Client: How does a small binder grip a site made of an exposed strand, whose backbone needs hydrogen-bond partners, beside a greasy helical patch fringed with charge?

Consultant: It has to suit the backbone and the side chains at once. The binding effects discussed here, like the structures, are computed estimates that only experiments could confirm.

Client: The target is an HTH gntR-type domain-containing protein from an unclassified Micromonospora: MPTPHYGQPRYRTIADELRQRIEGGIIPPGSLLPAESALTAEFRASRGTIRQAIAALREAGLAATEHGRGTYAVAASLGDGSHVEVRRQQVPADGRLSLLFGLEEGAMLVEHEEVKRRGDYVESVVRTYRRST

The starting binder is: NVVAEKEKGGISQVVSIKSVEEKKDGYNVELEALFTFPDKNGNLIVNISPKYFPIKKKGAEKKLEKKIKKFAKDSWKKAEKIKKAFQ

The predicted pose of the binder on its target:
């Protein structure tokens, strides 16, 4: 077992643990991180400390916050100056998707969306659709 | 406007032009590849759209043809990886 890391600020220890979960696949890219309240309970840390840890993850490019949706794990940089943001959500089927799935228009589908960015622009979008049941 | 189709190994690909925007010096063309994986649990459809695809006016038809072929090939490889990830 590794030796405890003394002298490190608490928020950095927490960020390192969350980073390992993200990089190790326990928190997959595109999935939500636990809510702040769950994290304060798990780590026995203040909300301020948890917010600092999440900010460190965002600065490292490992998390992103979307207003009204929460904080998501982000795929690591691809080493070519690009990165992929992943989102999973339910969306109503449009006319084309409903026809392809044999469903009524408006039937709910699970959408996995990958957005590849390079610098300030979106390079590509990949959307994968499945039935919700 | 379908511009390429391919079916192989249980994967169906349709490549389409979604939009063409004329610019002073050329066109910005939006391409789309739609993949269908027909099997019993194959309620999987993959849509791949590059967001930026500029074509200059001089030689535009030939340049677009080359980009469509490259896009079809590249998107096919990506769809195979996605299929493995969801199977």
């Amino acid at each position: 077992m590794p030796t405890p890391h003394y002298g490190q600020p608490r928020y950095r220890t927490i960020a390192d643990e969350l980073r390992q979960r993200i990089e190790g696949g326990i928190i997959p890219p595109g999935s939500l991180l636990p809510a702040e309240s769950a994290l304060t309970a798990e780590f026995r840390a203040s909300r301020g400390t948890i917010r600092q840890a999440i900010a460190a993850l965002r600065e490292a490019g490992l998390a992103a916050t979307e207003h009204g949706r929460g904080t998501y794990a982000v795929a690591a940089s691809l080493g070519d100056g690009s990165h992929v943001e992943v989102r999973r959500q339910q969306v109503p089927a449009d006319g084309r998707l409903s026809l392809l799935f044999g469903l009524e228009e408006g039937a709910m589908l699970v959408e996995h969306e990958e957005v590849k960015r390079r610098g300030d622009y979106v390079e590509s979008v990949v959307r994968t659709y499945r039935r919700s049941t | 406007n379908v511009v390429a189709e391919k079916e192989k190994g249980g994967i169906s690909q349709v490549v389409s032009i979604k939009s063409v925007e004329e610019k002073k010096d050329g066109y910005n063309v939006e391409l789309e590849a739609l993949f269908t994986f027909p099997d019993k649990n194959g309620n999987l459809i993959v849509n791949i759209s590059p967001k930026y695809f500029p074509i200059k006016k001089k030689g535009a038809e030939k340049k677009l043809e080359k980009k469509i072929k490259k896009f079809a090939k590249d998107s096919w490889k990506k769809a195979e990886k996605i299929k493995k990830a969801f199977q």

How do they meet?

Consultant: The binder's fourth strand pairs with the target strand running from V122 to R130. Binder I45 rests against target L100 and F101, binder E32 forms a salt bridge with target R96, and I82 and F86 on the binder's helix lean on target T128. Each step is compared with the parent, the best design so far.

Client: What happens with E32→Q, I45→Y and N47→A together?

Consultant: A predicted loss, so the parent stays. No reliable bound arrangement emerges, leaving no new contacts to inspect. E32 supplied the salt bridge, while I45 and N47 paired with target Y129 and R127, but no single replacement can be blamed.

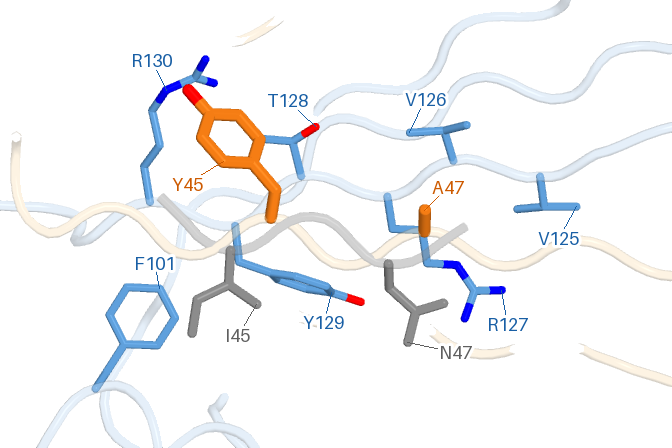
I45→Y and N47→A near target F101 and V125 to R130, with old side chains gray, new ones orange and target residues blue. Here and below, any dashes link polar atoms that lie close in one sampled model; the text goes by what most predictions agree on, which may be fewer bonds.

Client: And S49→I, in the pairing strand?

Consultant: This is predicted to bind far better and becomes the parent. Serine made a backbone hydrogen bond with target V125; isoleucine instead lies against target V126. The binder shifts: its L34 and L44 reach target L100, its I45 leaves L100 and F101, and its K18 nears the like-charged R96. Binder V46 now pairs with Y129, suggesting the strand slides by one residue. A branched, nonpolar side chain plausibly suits both the strand and the neighbouring valine.

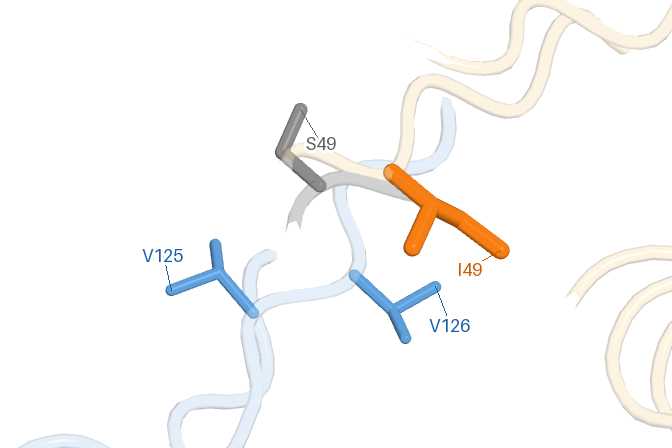
S49→I with target V125 and V126.

Client: What about P54→F, further along that strand?

Consultant: Predicted binding is essentially unchanged. Neither proline nor phenylalanine keeps in contact with the target, and the parent stays.

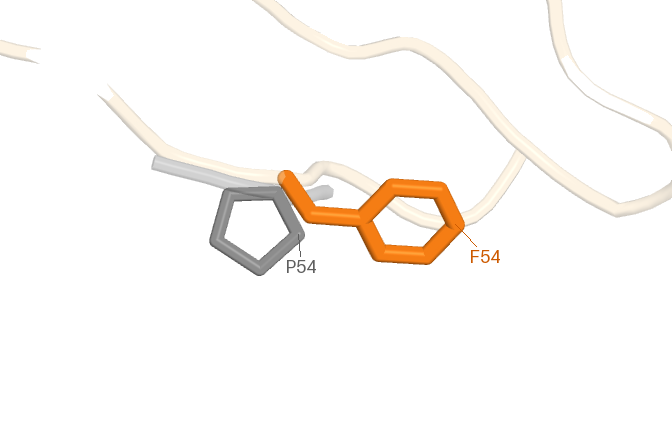
P54→F, with no target residue close enough to draw.

Client: And K56→N?

Consultant: No real change is expected, so it is not kept. The replacement removes a positive charge, but both side chains sit away from the interface.

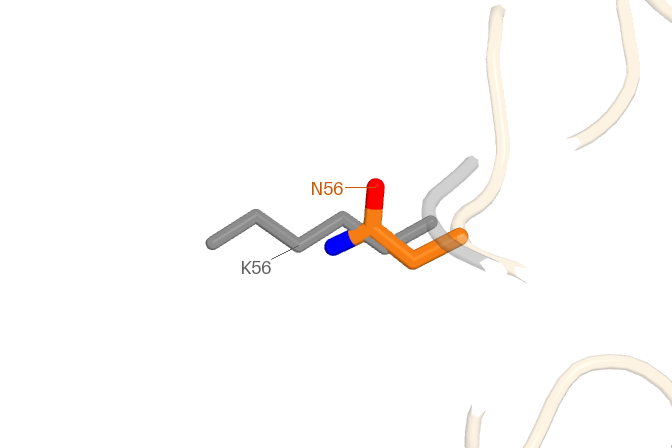
K56→N, with no target residue within drawing range.

Client: What does K78→S do in the binder's helix?

Consultant: Predicted binding stays level, and lysine remains. It grazes target S124 and V126, while serine grazes only V126. Such light contact apparently contributes little.

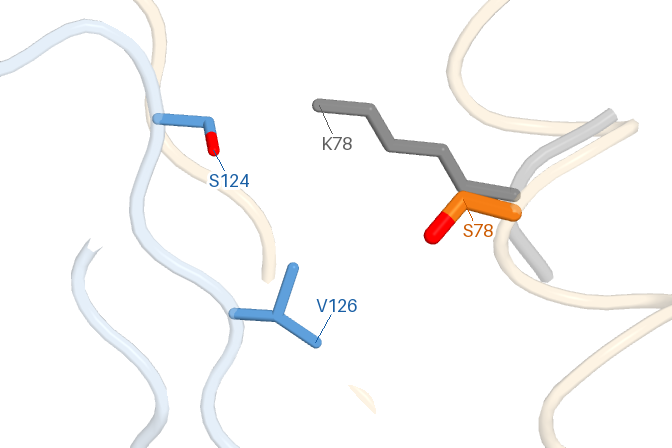
K78→S with target S124 and V126.

Client: How about L44→E, early in the pairing strand?

Consultant: This is expected to be a weaker binder and is dropped. Leucine covers target L100 and F101, whereas glutamate keeps only F101. A carboxylate prefers water, so holding it against this greasy patch probably carries a cost.

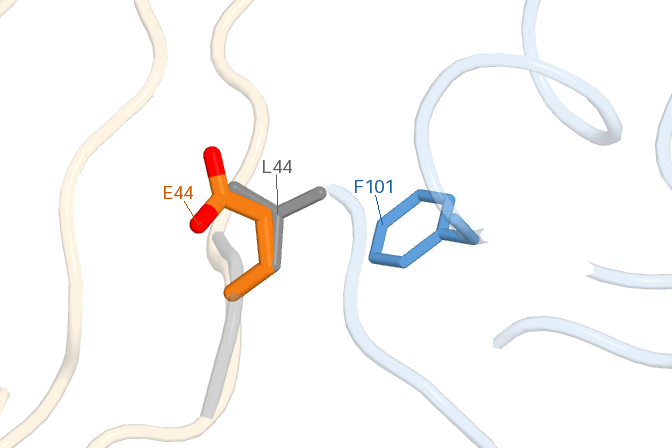
L44→E near target F101, with the old binder laid onto the new pose.

Client: And V46→F, facing the same patch?

Consultant: A large predicted loss, so valine stays. Phenylalanine retains the contacts with target L100 and F101 and the backbone bond to Y129. However, binder L44 loses L100 and F101, and binder L34 loses target R96. The ring seems too bulky, prying its neighbours away.

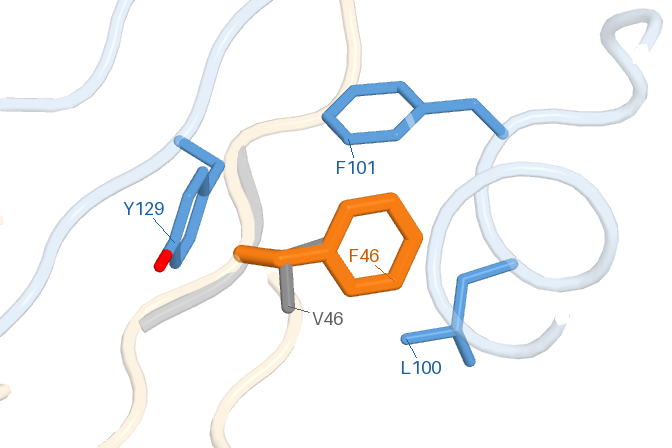
V46→F with target L100, F101 and Y129, the old binder superposed on the new pose.

Client: What comes of N47→T?

Consultant: It is predicted to bind better and is carried forward. Both residues hydrogen-bond to target T128, and binder L44 actually loses contact with L100, so the contacts do not explain the gain. Threonine's branched side chain may simply favor a strand more than asparagine does.

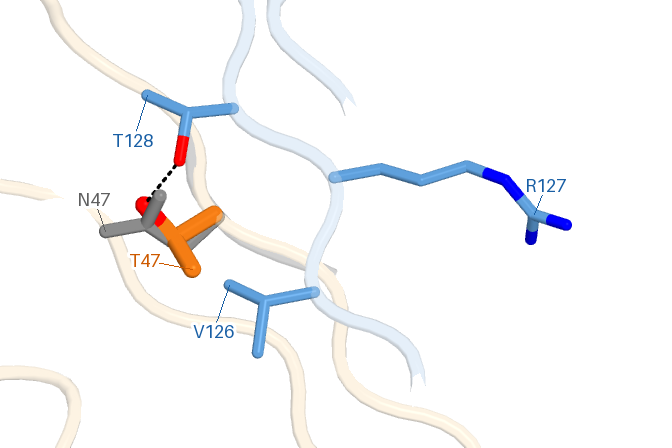
N47→T with target V126, R127 and T128, the old binder laid onto the new pose.

Client: Suppose P50→N, P54→F and K56→N come together?

Consultant: A predicted gain, and all three enter the parent. Proline rested against target V125 but lacks a backbone NH; asparagine has one and forms a backbone hydrogen bond with V125. Binder Y52 also gains a backbone bond to target E123 and contact with V122, though binder I48 loses Y129. Positions 54 and 56 remain clear of the target and were neutral separately. That points to P50→N extending the pairing, although it is not tested alone.

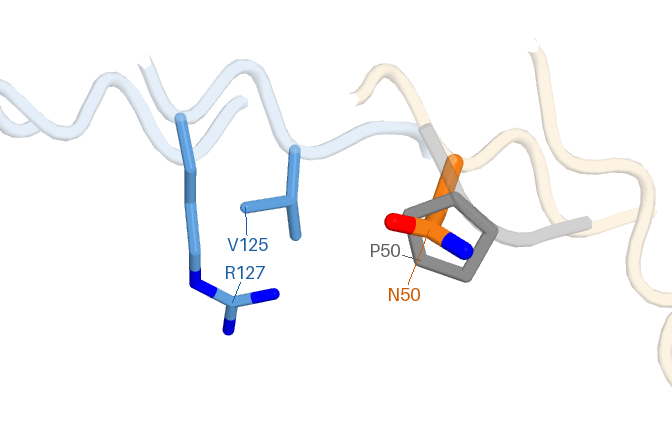
P50→N with target V125 and R127.

Client: What about F86→W, near the end of the binder's helix?

Consultant: Predicted binding is much the same, so the parent stands. Phenylalanine touches target T128, and tryptophan also reaches H112 and R130. Wider contact here brings no evident benefit.

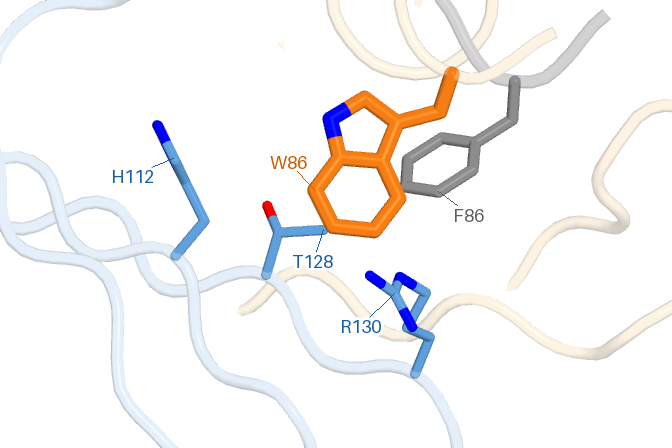
F86→W with target H112, T128 and R130.

Client: And N43→E?

Consultant: The prediction is neutral, and asparagine stays. Neither residue has a lasting target contact, so the added charge finds no steady partner.

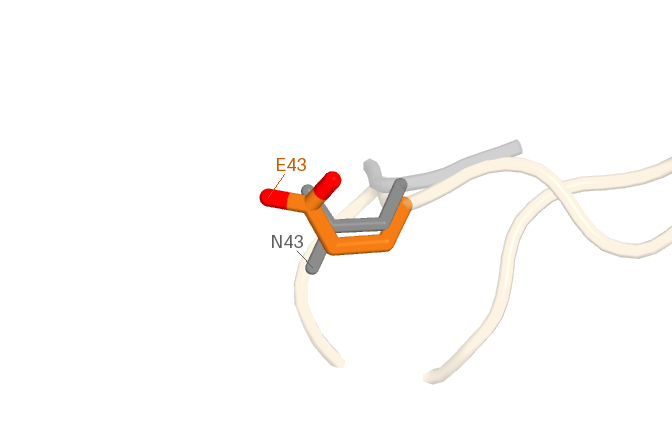
N43→E, with no target residue near enough to show.

Client: How does N50→Q fare?

Consultant: It is expected to bind about as well, and is not adopted. Glutamine keeps the backbone bond to target V125 and adds a hydrogen bond to R127. This fits the idea that the backbone matters more here than the side chain.

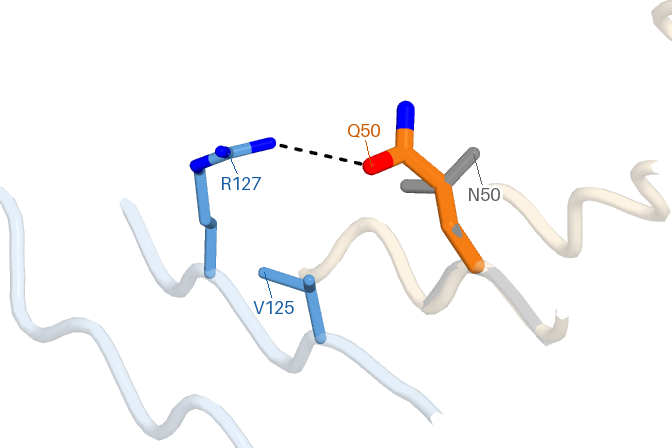
N50→Q with target V125 and R127.

Client: Back at position 44, what about L44→W?

Consultant: No appreciable change is predicted, so leucine stays. It sits against target L100 and F101, while tryptophan only brushes F101, Y129 and R130. Since this looser contact is tolerated, glutamate's predicted loss probably owes more to charge than to lost packing.

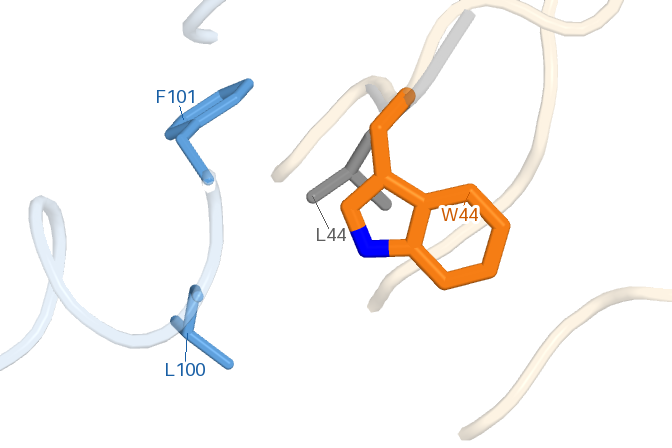
L44→W with target L100 and F101.

Client: What if D25→E, N43→E and T47→V are combined?

Consultant: Predicted binding holds steady, as does the parent. Binder position 25, in a loop, stays off the target, and E43 just skims target R131. Valine trades threonine's hydrogen bond to T128 for nonpolar contact, while binder I48 and F86 pick up target Y129 and R130. The replacements could offset one another, but branching at 47 may matter more than the hydroxyl.

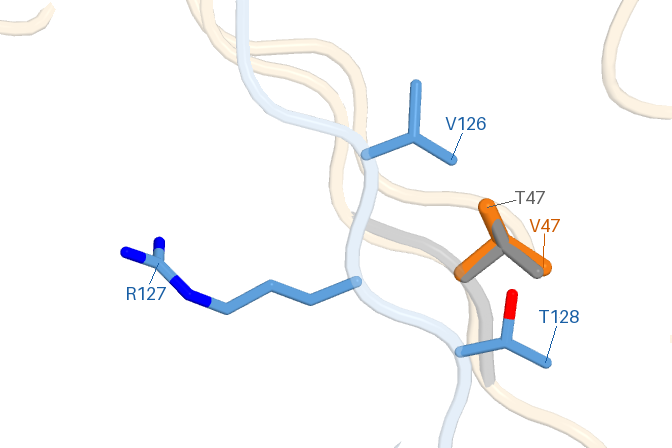
T47→V with target V126, R127 and T128, the old binder overlaid on the new pose.

Client: And I82→V, in the helix?

Consultant: Neither a gain nor a loss is predicted, and isoleucine is retained. It lightly touches target V126 and T128; valine settles against T128, and binder F86 gains R130. Either size seems to fit.

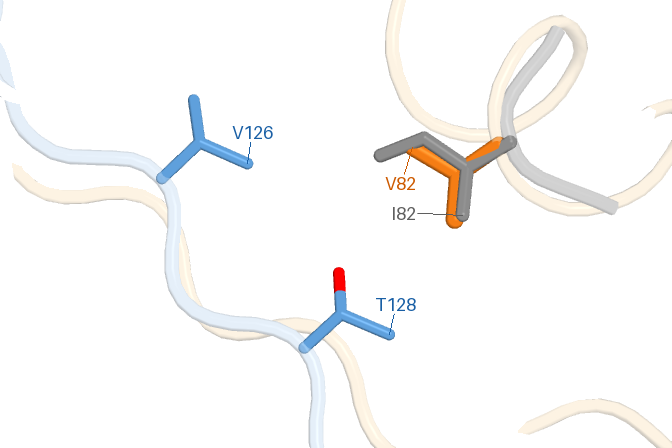
I82→V with target V126 and T128.

Client: What does I48→L do?

Consultant: Expected binding is about equal, so the parent is unchanged. Both residues make the backbone bond to target R127. Binder V46 gains target L97 while binder L34 loses L100, which looks like an even exchange.

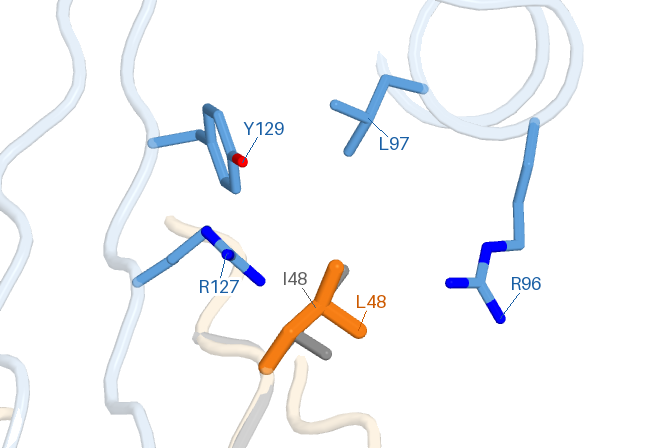
I48→L with target R96, L97, R127 and Y129.

Client: And I49→T?

Consultant: It is predicted to bind worse, so isoleucine stays. Threonine gives up the contact with target V126 and makes a backbone bond to V125, as serine did, while binder F86 gains R130. Threonine is branched too, so isoleucine's advantage probably lies in its larger nonpolar surface.

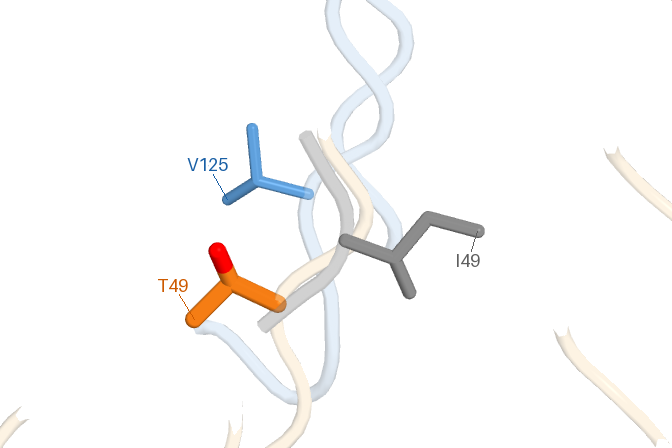
I49→T near target V125, with the old binder laid onto the new pose.

Client: Which design comes out best overall?

Consultant: The one carrying N47→T, S49→I, P50→N, P54→F and K56→N. It is expected to be a far stronger binder than the start, and its interface is modelled with confidence.

Its sequence is: NVVAEKEKGGISQVVSIKSVEEKKDGYNVELEALFTFPDKNGNLIVTIINKYFFINKKGAEKKLEKKIKKFAKDSWKKAEKIKKAFQ

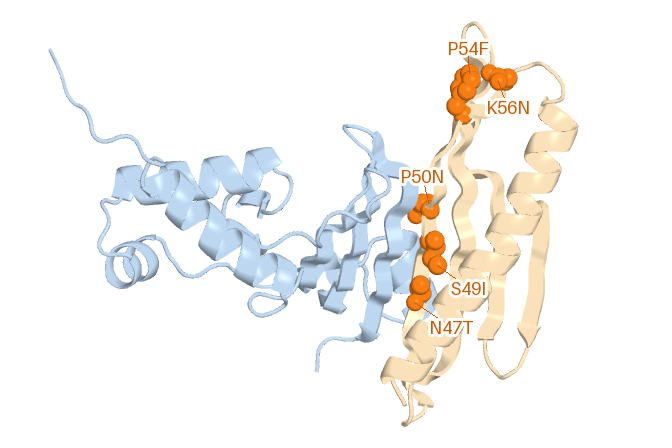
The whole final complex, with the target pale blue, the binder pale orange and side chains that differ from the start as orange spheres.

Client: So what does this target want from a binder?

Consultant: The predictions favor continuous strand pairing, with binder positions 46, 48, 50 and 52 bonding through their backbones to target Y129, R127, V125 and E123. Position 50 takes asparagine or glutamine, and proline there seems best avoided. They favor isoleucine at 49 against target V126, rather than serine or threonine, and a small branched residue at 47 beside T128.

At the target's L100 and F101 patch, they favor compact valine at binder 46 and an uncharged, hydrophobic residue at 44, so avoid phenylalanine at the former and glutamate at the latter. Binder E32 keeps its salt bridge with target R96, though its individual worth is untested. Binder helix positions 78, 82 and 86 tolerate the replacements tried, and extra contacts there or at the edges do not by themselves improve predicted binding.